# Shaping a minibinder against ribose 5-phosphate isomerase B

The target is ribose 5-phosphate isomerase B from Micrococcales, a sugar-phosphate isomerase.

Target sequence: MTKIHFAADHAGYELGRALEARARAAGHEVVWHGAEALDPGDDYPIFAVTVGTAVVTDQDAGVDAFGVLVVDEPAAGVVAANKVNGARAVTAASPRAAATTRATVDANVLVFEGIAFEENAWLTIAAFVTTSLPHNVDAGRRILQIEEYENSGTIEGWAVQLEPEQIAVQHD

The site spans helices and loops, mixing nonpolar and charged side chains. The binder is a helical protein of 83 residues.

Starting design: SRLKREAREALKFAISVLKEKPENLKNAKQVEKLLREFEQGESTEYILYRLKITLIRTKRTEAGKTPKVDEAIERAKQLLKQI

Folding the sequences together gives this model.
Amino acid sequence: MTKIHFAADHAGYELGRALEARARAAGHEVVWHGAEALDPGDDYPIFAVTVGTAVVTDQDAGVDAFGVLVVDEPAAGVVAANKVNGARAVTAASPRAAATTRATVDANVLVFEGIAFEENAWLTIAAFVTTSLPHNVDAGRRILQIEEYENSGTIEGWAVQLEPEQIAVQHD
Amino acid sequence: SRLKREAREALKFAISVLKEKPENLKNAKQVEKLLREFEQGESTEYILYRLKITLIRTKRTEAGKTPKVDEAIERAKQLLKQI
Repeated sequence: MTKIHFAADHAGYELGRALEARARAAGHEVVWHGAEALDPGDDYPIFAVTVGTAVVTDQDAGVDAFGVLVVDEPAAGVVAANKVNGARAVTAASPRAAATTRATVDANVLVFEGIAFEENAWLTIAAFVTTSLPHNVDAGRRILQIEEYENSGTIEGWAVQLEPEQIAVQHD
Repeated sequence: SRLKREAREALKFAISVLKEKPENLKNAKQVEKLLREFEQGESTEYILYRLKITLIRTKRTEAGKTPKVDEAIERAKQLLKQI
């Protein structure tokens, strides 16, 4: 049993509520972060950032938690959620694709478009929350580099500044 | 090997540090799982990456902002440099 945070903008509201109900029926603890009722004028960034923050807050405290965001344009939702340090938001078109995102980047927020087919989206969520990070040294190293950049602005001591002399001064 | 012995001690130190505060007990359980996987033959390099990820996540919380958590992170960092 895993805790799942849900959010949606107006385009994703109906599907988001349906998926929330599916998760609750499957025995998950669920939290809704979207509008209480459909709001035709709302904008996705607050929902993306809120669900990303909720997931990261739980994961940082050691809680087994994931997020699901349903919006008009999934790429936009992914961009916004990924501004939250520790969020690794992705799209996935199938259960197998979702498992791959877990295996490669330990994704923790899954984003759908509001017109996605409900049954496929639900099966995709189920795969997403049950996939464990495989024993892959390269994936672990790369995830750590992402986390390091988010926390310090560097990767293994390199300052990510686009001037050549900044790159050249890494001497450790 | 020396690297494996030091990694085991880094894991045990992290567990000890995390158990000092109730807010960190769930993260302590995650590191205990890493220690069990390590003892069962999991890659030392993989285990150290996961340890450091867990400690960095803990440090984002108020309970994890301590000099002892910083020391645990530094131990994992130094061991990863040896690989």

The binder's third helix lies along target Val137, Gly140, Ile143 and Leu144 and reaches the acidic Asp60, Asp106 and Glu147. Its second helix meets the target around Gly62. All structures and binding outcomes here are computed rather than measured.

Edits always refer to binder residues. Each mutant is made from the running best, initially the starting design, and its edits carry forward only if it ranks higher.

## The acidic patch and its surroundings

With Gln30→Leu and Arg57→Glu, predicted affinity is far lower than that of the running best. Leucine cannot keep Gln30's hydrogen bond to the backbone of target Gly62, and glutamate reverses a charge that pairs with target Asp106. Either could matter, but the mutant has no reliable pose to inspect.

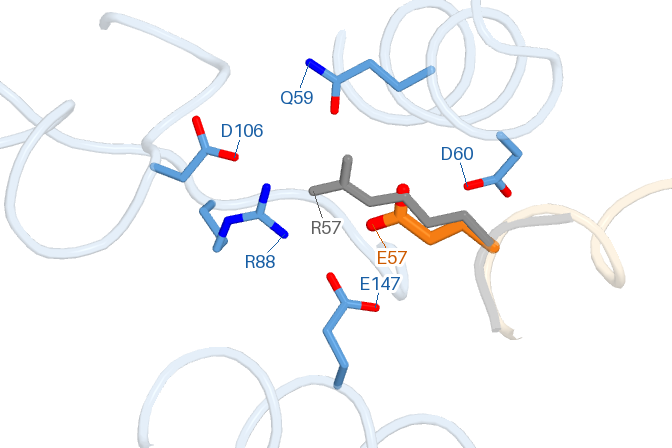
Arg57→Glu is overlaid on the earlier pose near target Asp60, Arg88 and Asp106, with the old side chain gray, the new one orange and target residues blue. Each close-up shows one of several predicted models, with close polar atoms joined by dashes; only those that persist from model to model count as bonds in the text.

Glu42→Met with Arg60→Gly is predicted to weaken binding greatly. In the running best, Glu42 hydrogen-bonds to target His135, while Arg60 forms salt bridges with target Asp60 and Glu147. The new contacts are uncertain, though glycine cannot form those bridges and may also loosen the helix.

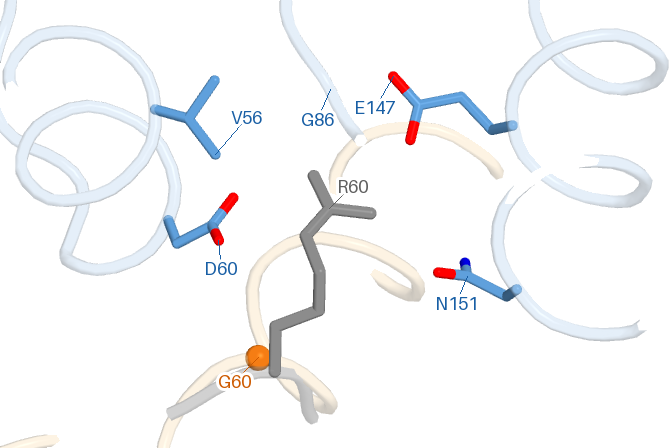
Arg60→Gly is overlaid on the earlier pose near target Asp60 and Glu147.

Arg60→Lys and Thr61→His render the modelled binder much less sticky. Both original residues rest against target Asp60. Lysine keeps the charge but lacks arginine's broad hydrogen-bonding group, and histidine adds bulk to the loop. Without a dependable pose, both explanations remain tentative.

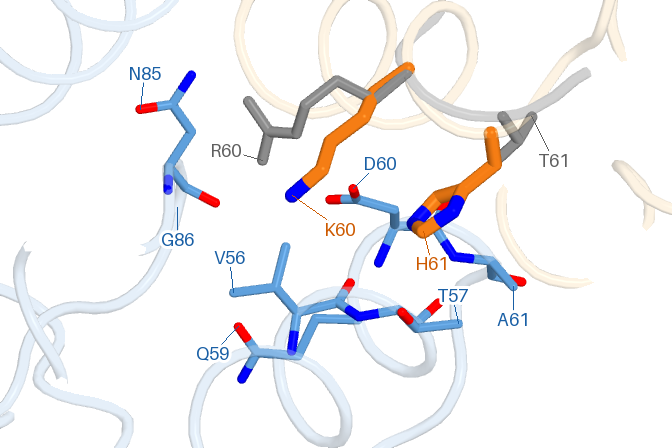
Arg60→Lys and Thr61→His are overlaid on the earlier pose near target Asp60 and Ala61.

The mutant carrying Ser43→Asp, Glu45→Asp and Arg60→Tyr has far lower predicted affinity. Originally, Ser43 grazes target Val137 and Glu45 lies against it. The mutant cannot be placed with confidence, but losing Arg60's positive charge beside the target's acids is a plausible cost.

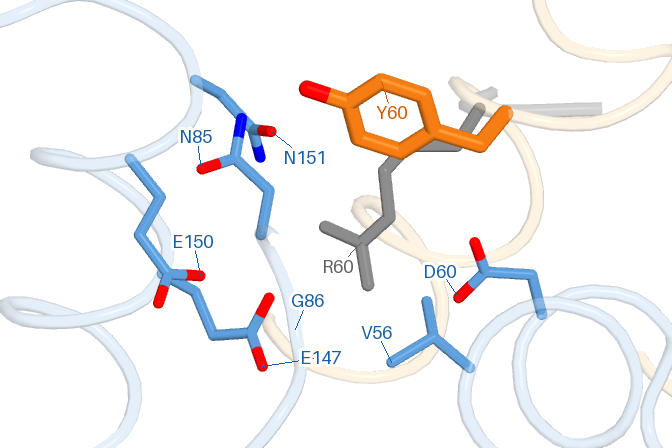
Arg60→Tyr is overlaid on the earlier pose near target Asp60, Glu147 and Glu150.

Lys26→Ile with Arg50→Lys is computed to weaken binding sharply. In the running best, Lys26 touches target Gly62 and Arg50 pairs with target Asp106. No trustworthy pose emerges, and the old contacts do not reveal which edit is responsible.

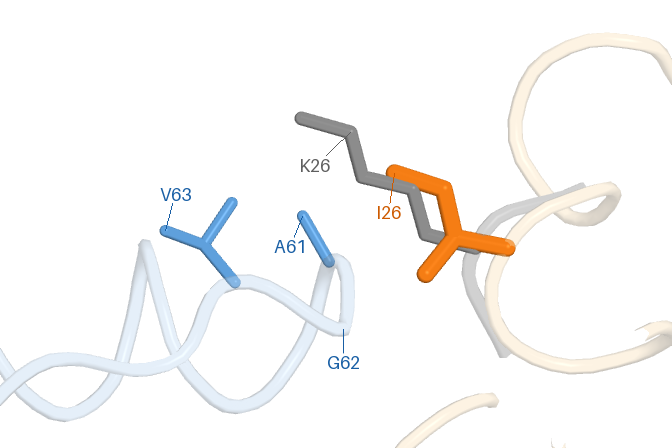
Lys26→Ile appears beside target Ala61, Gly62 and Val63.

Asn27→Phe, Glu42→Gln and Tyr49→Ala leave the modelled binder far less sticky. Before the edits, Asn27 hydrogen-bonds to the backbone of target Asp60, Glu42 engages target His135, and Tyr49 covers target Gly140, Arg141 and Leu144. The new arrangement is unclear, but phenylalanine cannot supply that hydrogen bond, nor alanine that broad surface.

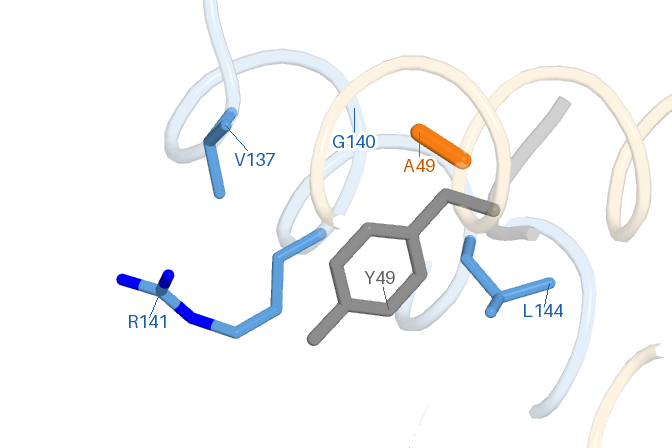
Tyr49→Ala is overlaid on the earlier pose near target Gly140, Arg141 and Leu144.

## The central helix and its flanks

With Arg50→Met and Lys77→Arg, predicted affinity is far higher. Position 50 trades its salt bridge to target Asp106 for nonpolar contact with target Leu133. In the fourth helix, Arg77 reaches target Glu156, where lysine has no steady partner.

Elsewhere, binder Glu37 gains contact with target His135, and binder Ile53 and Arg57 with target Glu147, while binder Gln30 loses its hydrogen bond. Better packing may explain the gain, although neither edit is tested alone. This mutant becomes the running best.

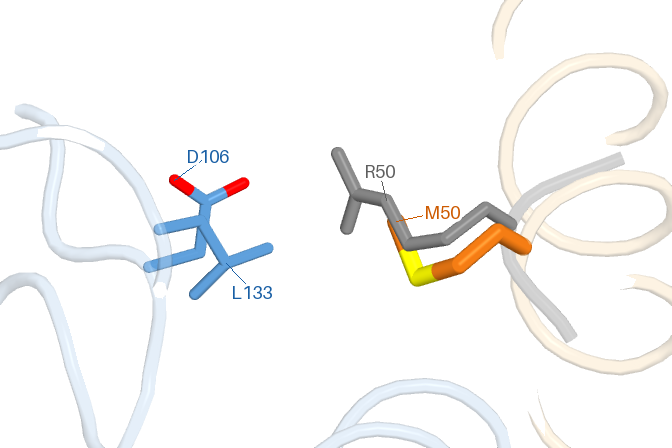
Arg50→Met appears beside target Asp106 and Leu133.

Met50→Ile with Ile53→Ser is predicted to weaken binding greatly. In the running best, Met50 meets target Leu133, and Ile53 sits against target Ile143, Leu144 and Glu147. The mutant's placement is uncertain, but branched isoleucine may lack methionine's reach, and small, polar serine probably covers the nonpolar patch poorly.

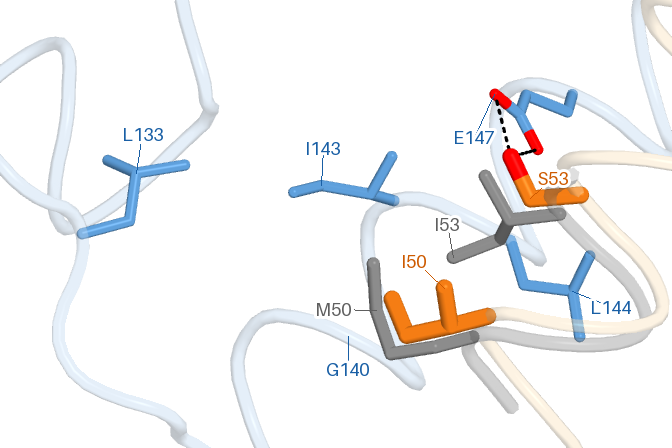
Met50→Ile and Ile53→Ser appear with target Leu133, Ile143 and Leu144.

Gln30→Ser, Glu42→Ala and Tyr49→Glu make the modelled binder much less sticky. The pose changes: position 30 loses its faint touch on target Gly62, and position 42 releases target His135. Whereas Tyr49 spans target Val137, Gly140, Arg141 and Leu144, glutamate retains only Val137, suggesting that it replaces the ring poorly.

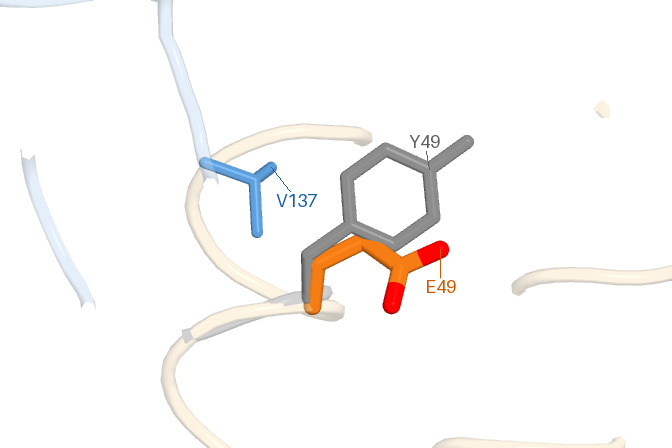
Tyr49→Glu appears beside target Val137, with the old binder overlaid on the new pose.

The mutant with Thr61→Phe and Arg77→Tyr has far lower computed affinity. Phe61 keeps threonine's contact with target Asp60 and adds target Ala61, but Tyr77 gives up target Glu156. Binder Lys52 also loses a salt bridge to target Glu148, and packing on target His135 and Glu147 diminishes. These losses seem to outweigh the added contact.

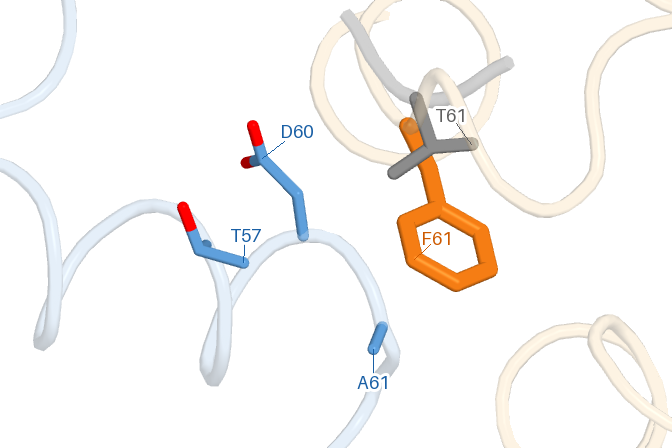
Thr61→Phe appears beside target Thr57, Asp60 and Ala61.

Together, Lys52→Phe, Arg60→Asp and Thr61→Met are predicted to weaken binding severely. Phenylalanine cannot keep Lys52's salt bridges to target Glu148 and Glu156, aspartate would face like charges at target Asp60 and Glu147, and methionine adds bulk beside that same Asp60. Charge mismatch is a reasonable inference, though no reliable pose supports it.

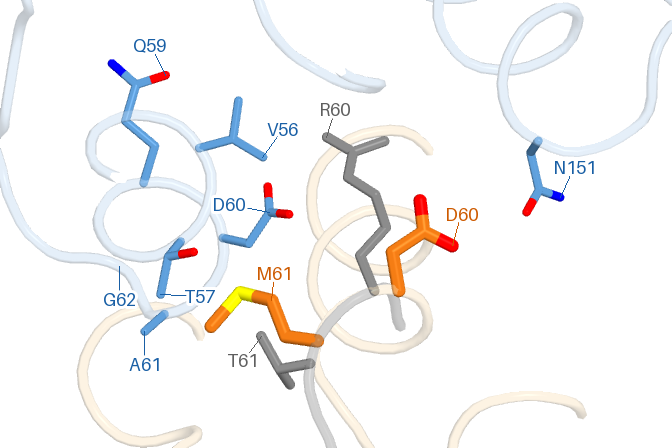
Arg60→Asp and Thr61→Met are overlaid on the earlier pose near target Asp60 and Ala61.

Tyr49→Gln and Arg77→Pro render the modelled binder far less sticky. Gln49 adds a hydrogen bond to the backbone of target Val137 but loses target Arg141. Pro77 loses target Glu156 and may disturb its own helix. Binder Gln30 regains its hydrogen bond, while binder Glu37 and Tyr46 shed contacts. Extra hydrogen bonds apparently do not offset these losses.

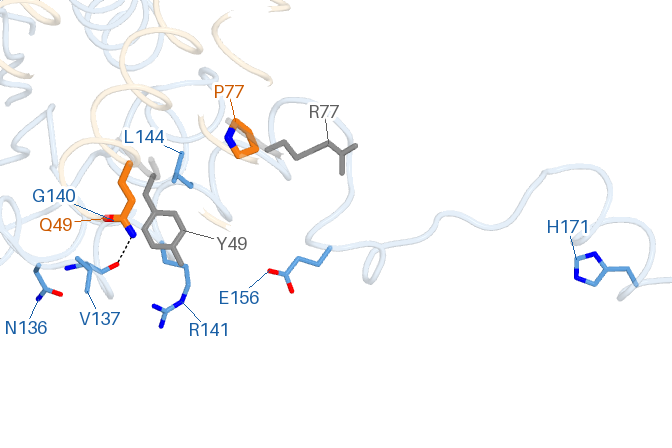
Tyr49→Gln and Arg77→Pro appear with target Val137, Arg141, Leu144 and Glu156.

With Lys26→Asn and Ile56→Leu, predicted affinity is higher. Asn26 keeps contact with target Gly62 but releases target Val63. Position 56 shifts from target Asn151 to target Glu147 and Glu148, and binder Gln30 recovers its hydrogen bond to target Gly62. Leucine's different branching may fit this helix surface better, but the edits cannot be judged separately. Both join the running best.

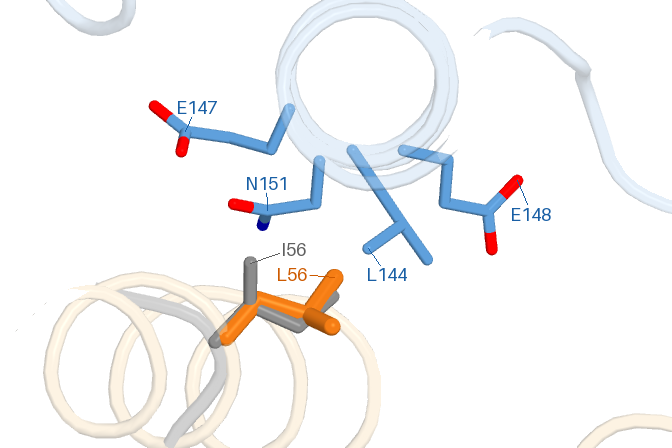
Ile56→Leu appears beside target Glu147, Glu148 and Asn151.

Met50→Glu with Arg57→Glu is expected to weaken binding greatly. In the running best, Met50 touches target Leu133, and Arg57 bridges to target Asp106 and Glu147 despite the nearby positive charge of target Arg88. The new pose is unresolved, but this largely acidic region probably repels the added glutamates.

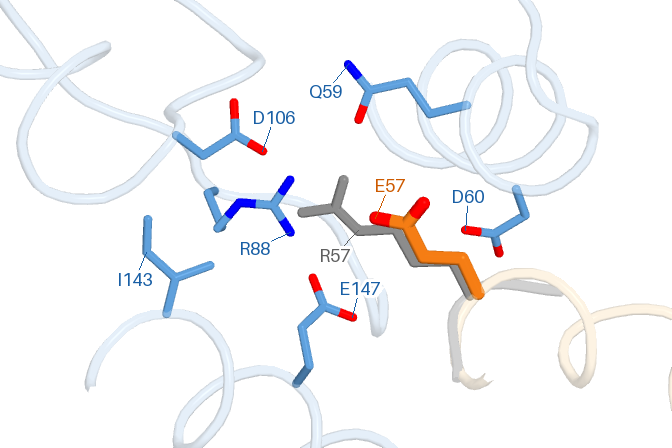
Arg57→Glu is overlaid on the earlier pose near target Arg88, Asp106 and Glu147.

Lys52→Phe and Arg77→His make the modelled binder less sticky. Phe52 stays against target Leu144, both new rings meet target Trp158, and His77 hydrogen-bonds to that residue's backbone. However, the salt bridges to target Glu148 and Glu156 disappear, and the aromatic contacts seem insufficient to replace them.

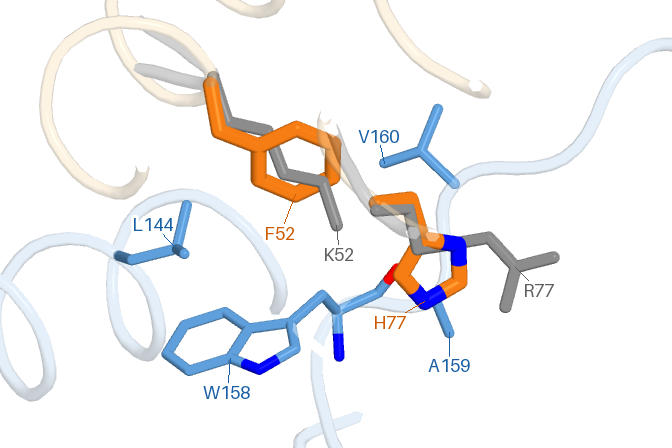
Lys52→Phe and Arg77→His appear with target Leu144 and Trp158, the old binder overlaid on the new pose.

The mutant with Tyr49→Gln and Arg57→Glu has far lower predicted affinity. It removes the ring lying along the target helix and puts an acid where arginine pairs with target Asp106 and Glu147. Its contacts cannot be assigned reliably, but the result agrees with earlier mutants containing either edit.

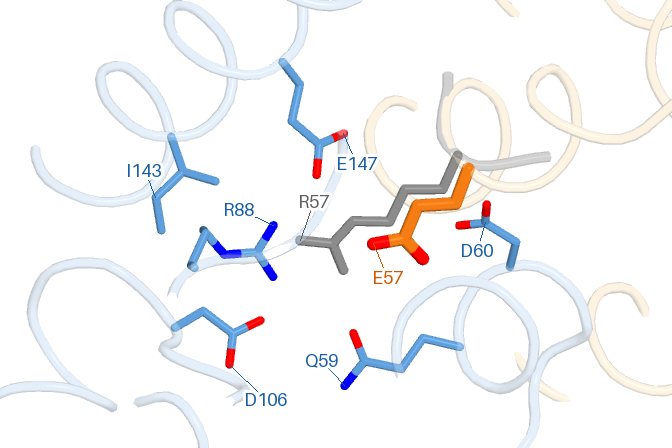
Arg57→Glu appears with target Asp60, Asp106 and Glu147.

## The rim of the interface

Gln30→Ile, Glu37→Asp and Phe38→Leu, all in the second helix, are predicted to strengthen binding. Ile30 rests against target Gly62 in place of glutamine's hydrogen bond, and the shorter Asp37 now only brushes target His135. Position 38 has no steady target partner before or after. These contacts do not readily explain the gain. All three edits enter the running best.

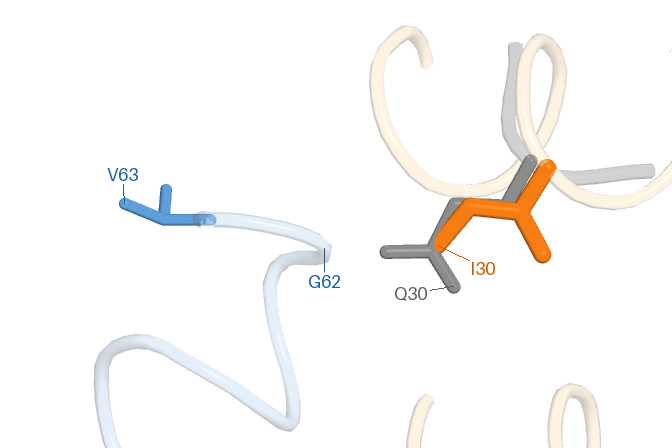
Gln30→Ile appears beside target Gly62 and Val63.

Ser43→Ile and Glu45→Phe leave the modelled binder much less sticky. Loop position 43 loses its light touch on target Val137, while Phe45 keeps that partner and adds target Gly140. Binder Tyr49 and Arg60 also gain contacts, but binder Glu42 releases target His135 and binder Tyr46 releases target Asn136. The added bulk may disturb the fit against this target loop.

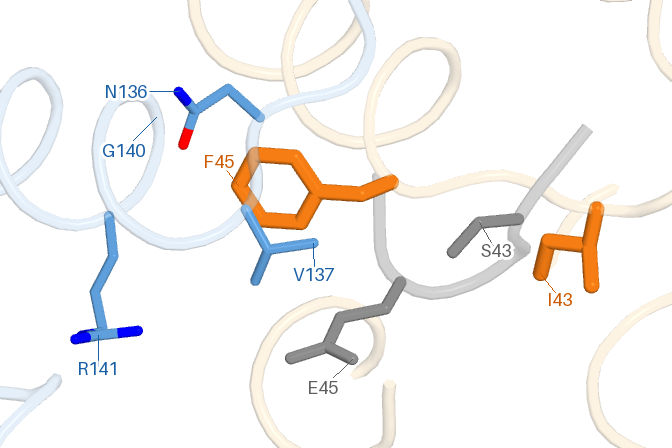
Ser43→Ile and Glu45→Phe appear with target Asn136, Val137 and Gly140.

## The whole interface

The best design overall carries Lys26→Asn, Gln30→Ile, Glu37→Asp, Phe38→Leu, Arg50→Met, Ile56→Leu and Lys77→Arg. It has a confidently modelled interface and is predicted to bind far better than the start.

Final design: SRLKREAREALKFAISVLKEKPENLNNAKIVEKLLRDLEQGESTEYILYMLKITLLRTKRTEAGKTPKVDEAIERARQLLKQI

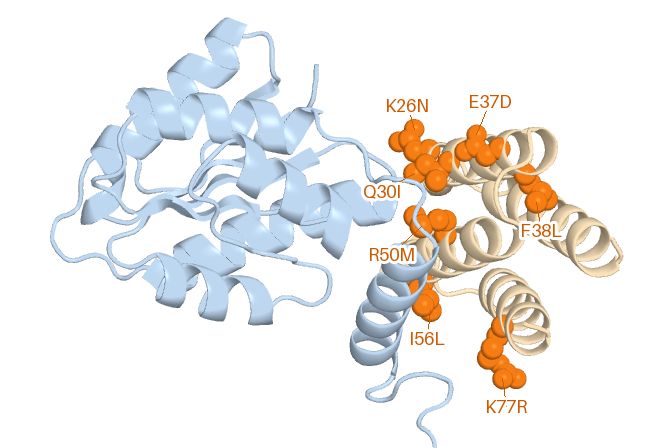
The final complex shows the target in pale blue, the binder in pale orange and side chains that differ from the start as orange spheres.

The predictions favor a nonpolar and aromatic face on the binder's third helix: Met50 against target Leu133, Ile53 against target Ile143 and Leu144, Tyr49 along the same target helix, and Leu56 against target Glu147 and Glu148.

Around this face, they favor positive side chains. Binder Arg57 pairs with target Asp106 and Glu147, Arg60 with target Asp60, Glu147 and Glu150, Lys52 with target Glu148, and Arg77 with target Glu156. At the rim, they favor keeping hydrogen bonds from binder Asn27 to the backbone of target Asp60 and from binder Glu42 to target His135, with binder Tyr46 against target Asn136.

Because the edits come in groups, each preference is an inference. With that caution, the predictions argue against acids at binder positions 50, 57 and 60, smaller or more polar residues at 49 and 53, replacing Arg60 or Arg77, and added bulk at 43, 45 or 61.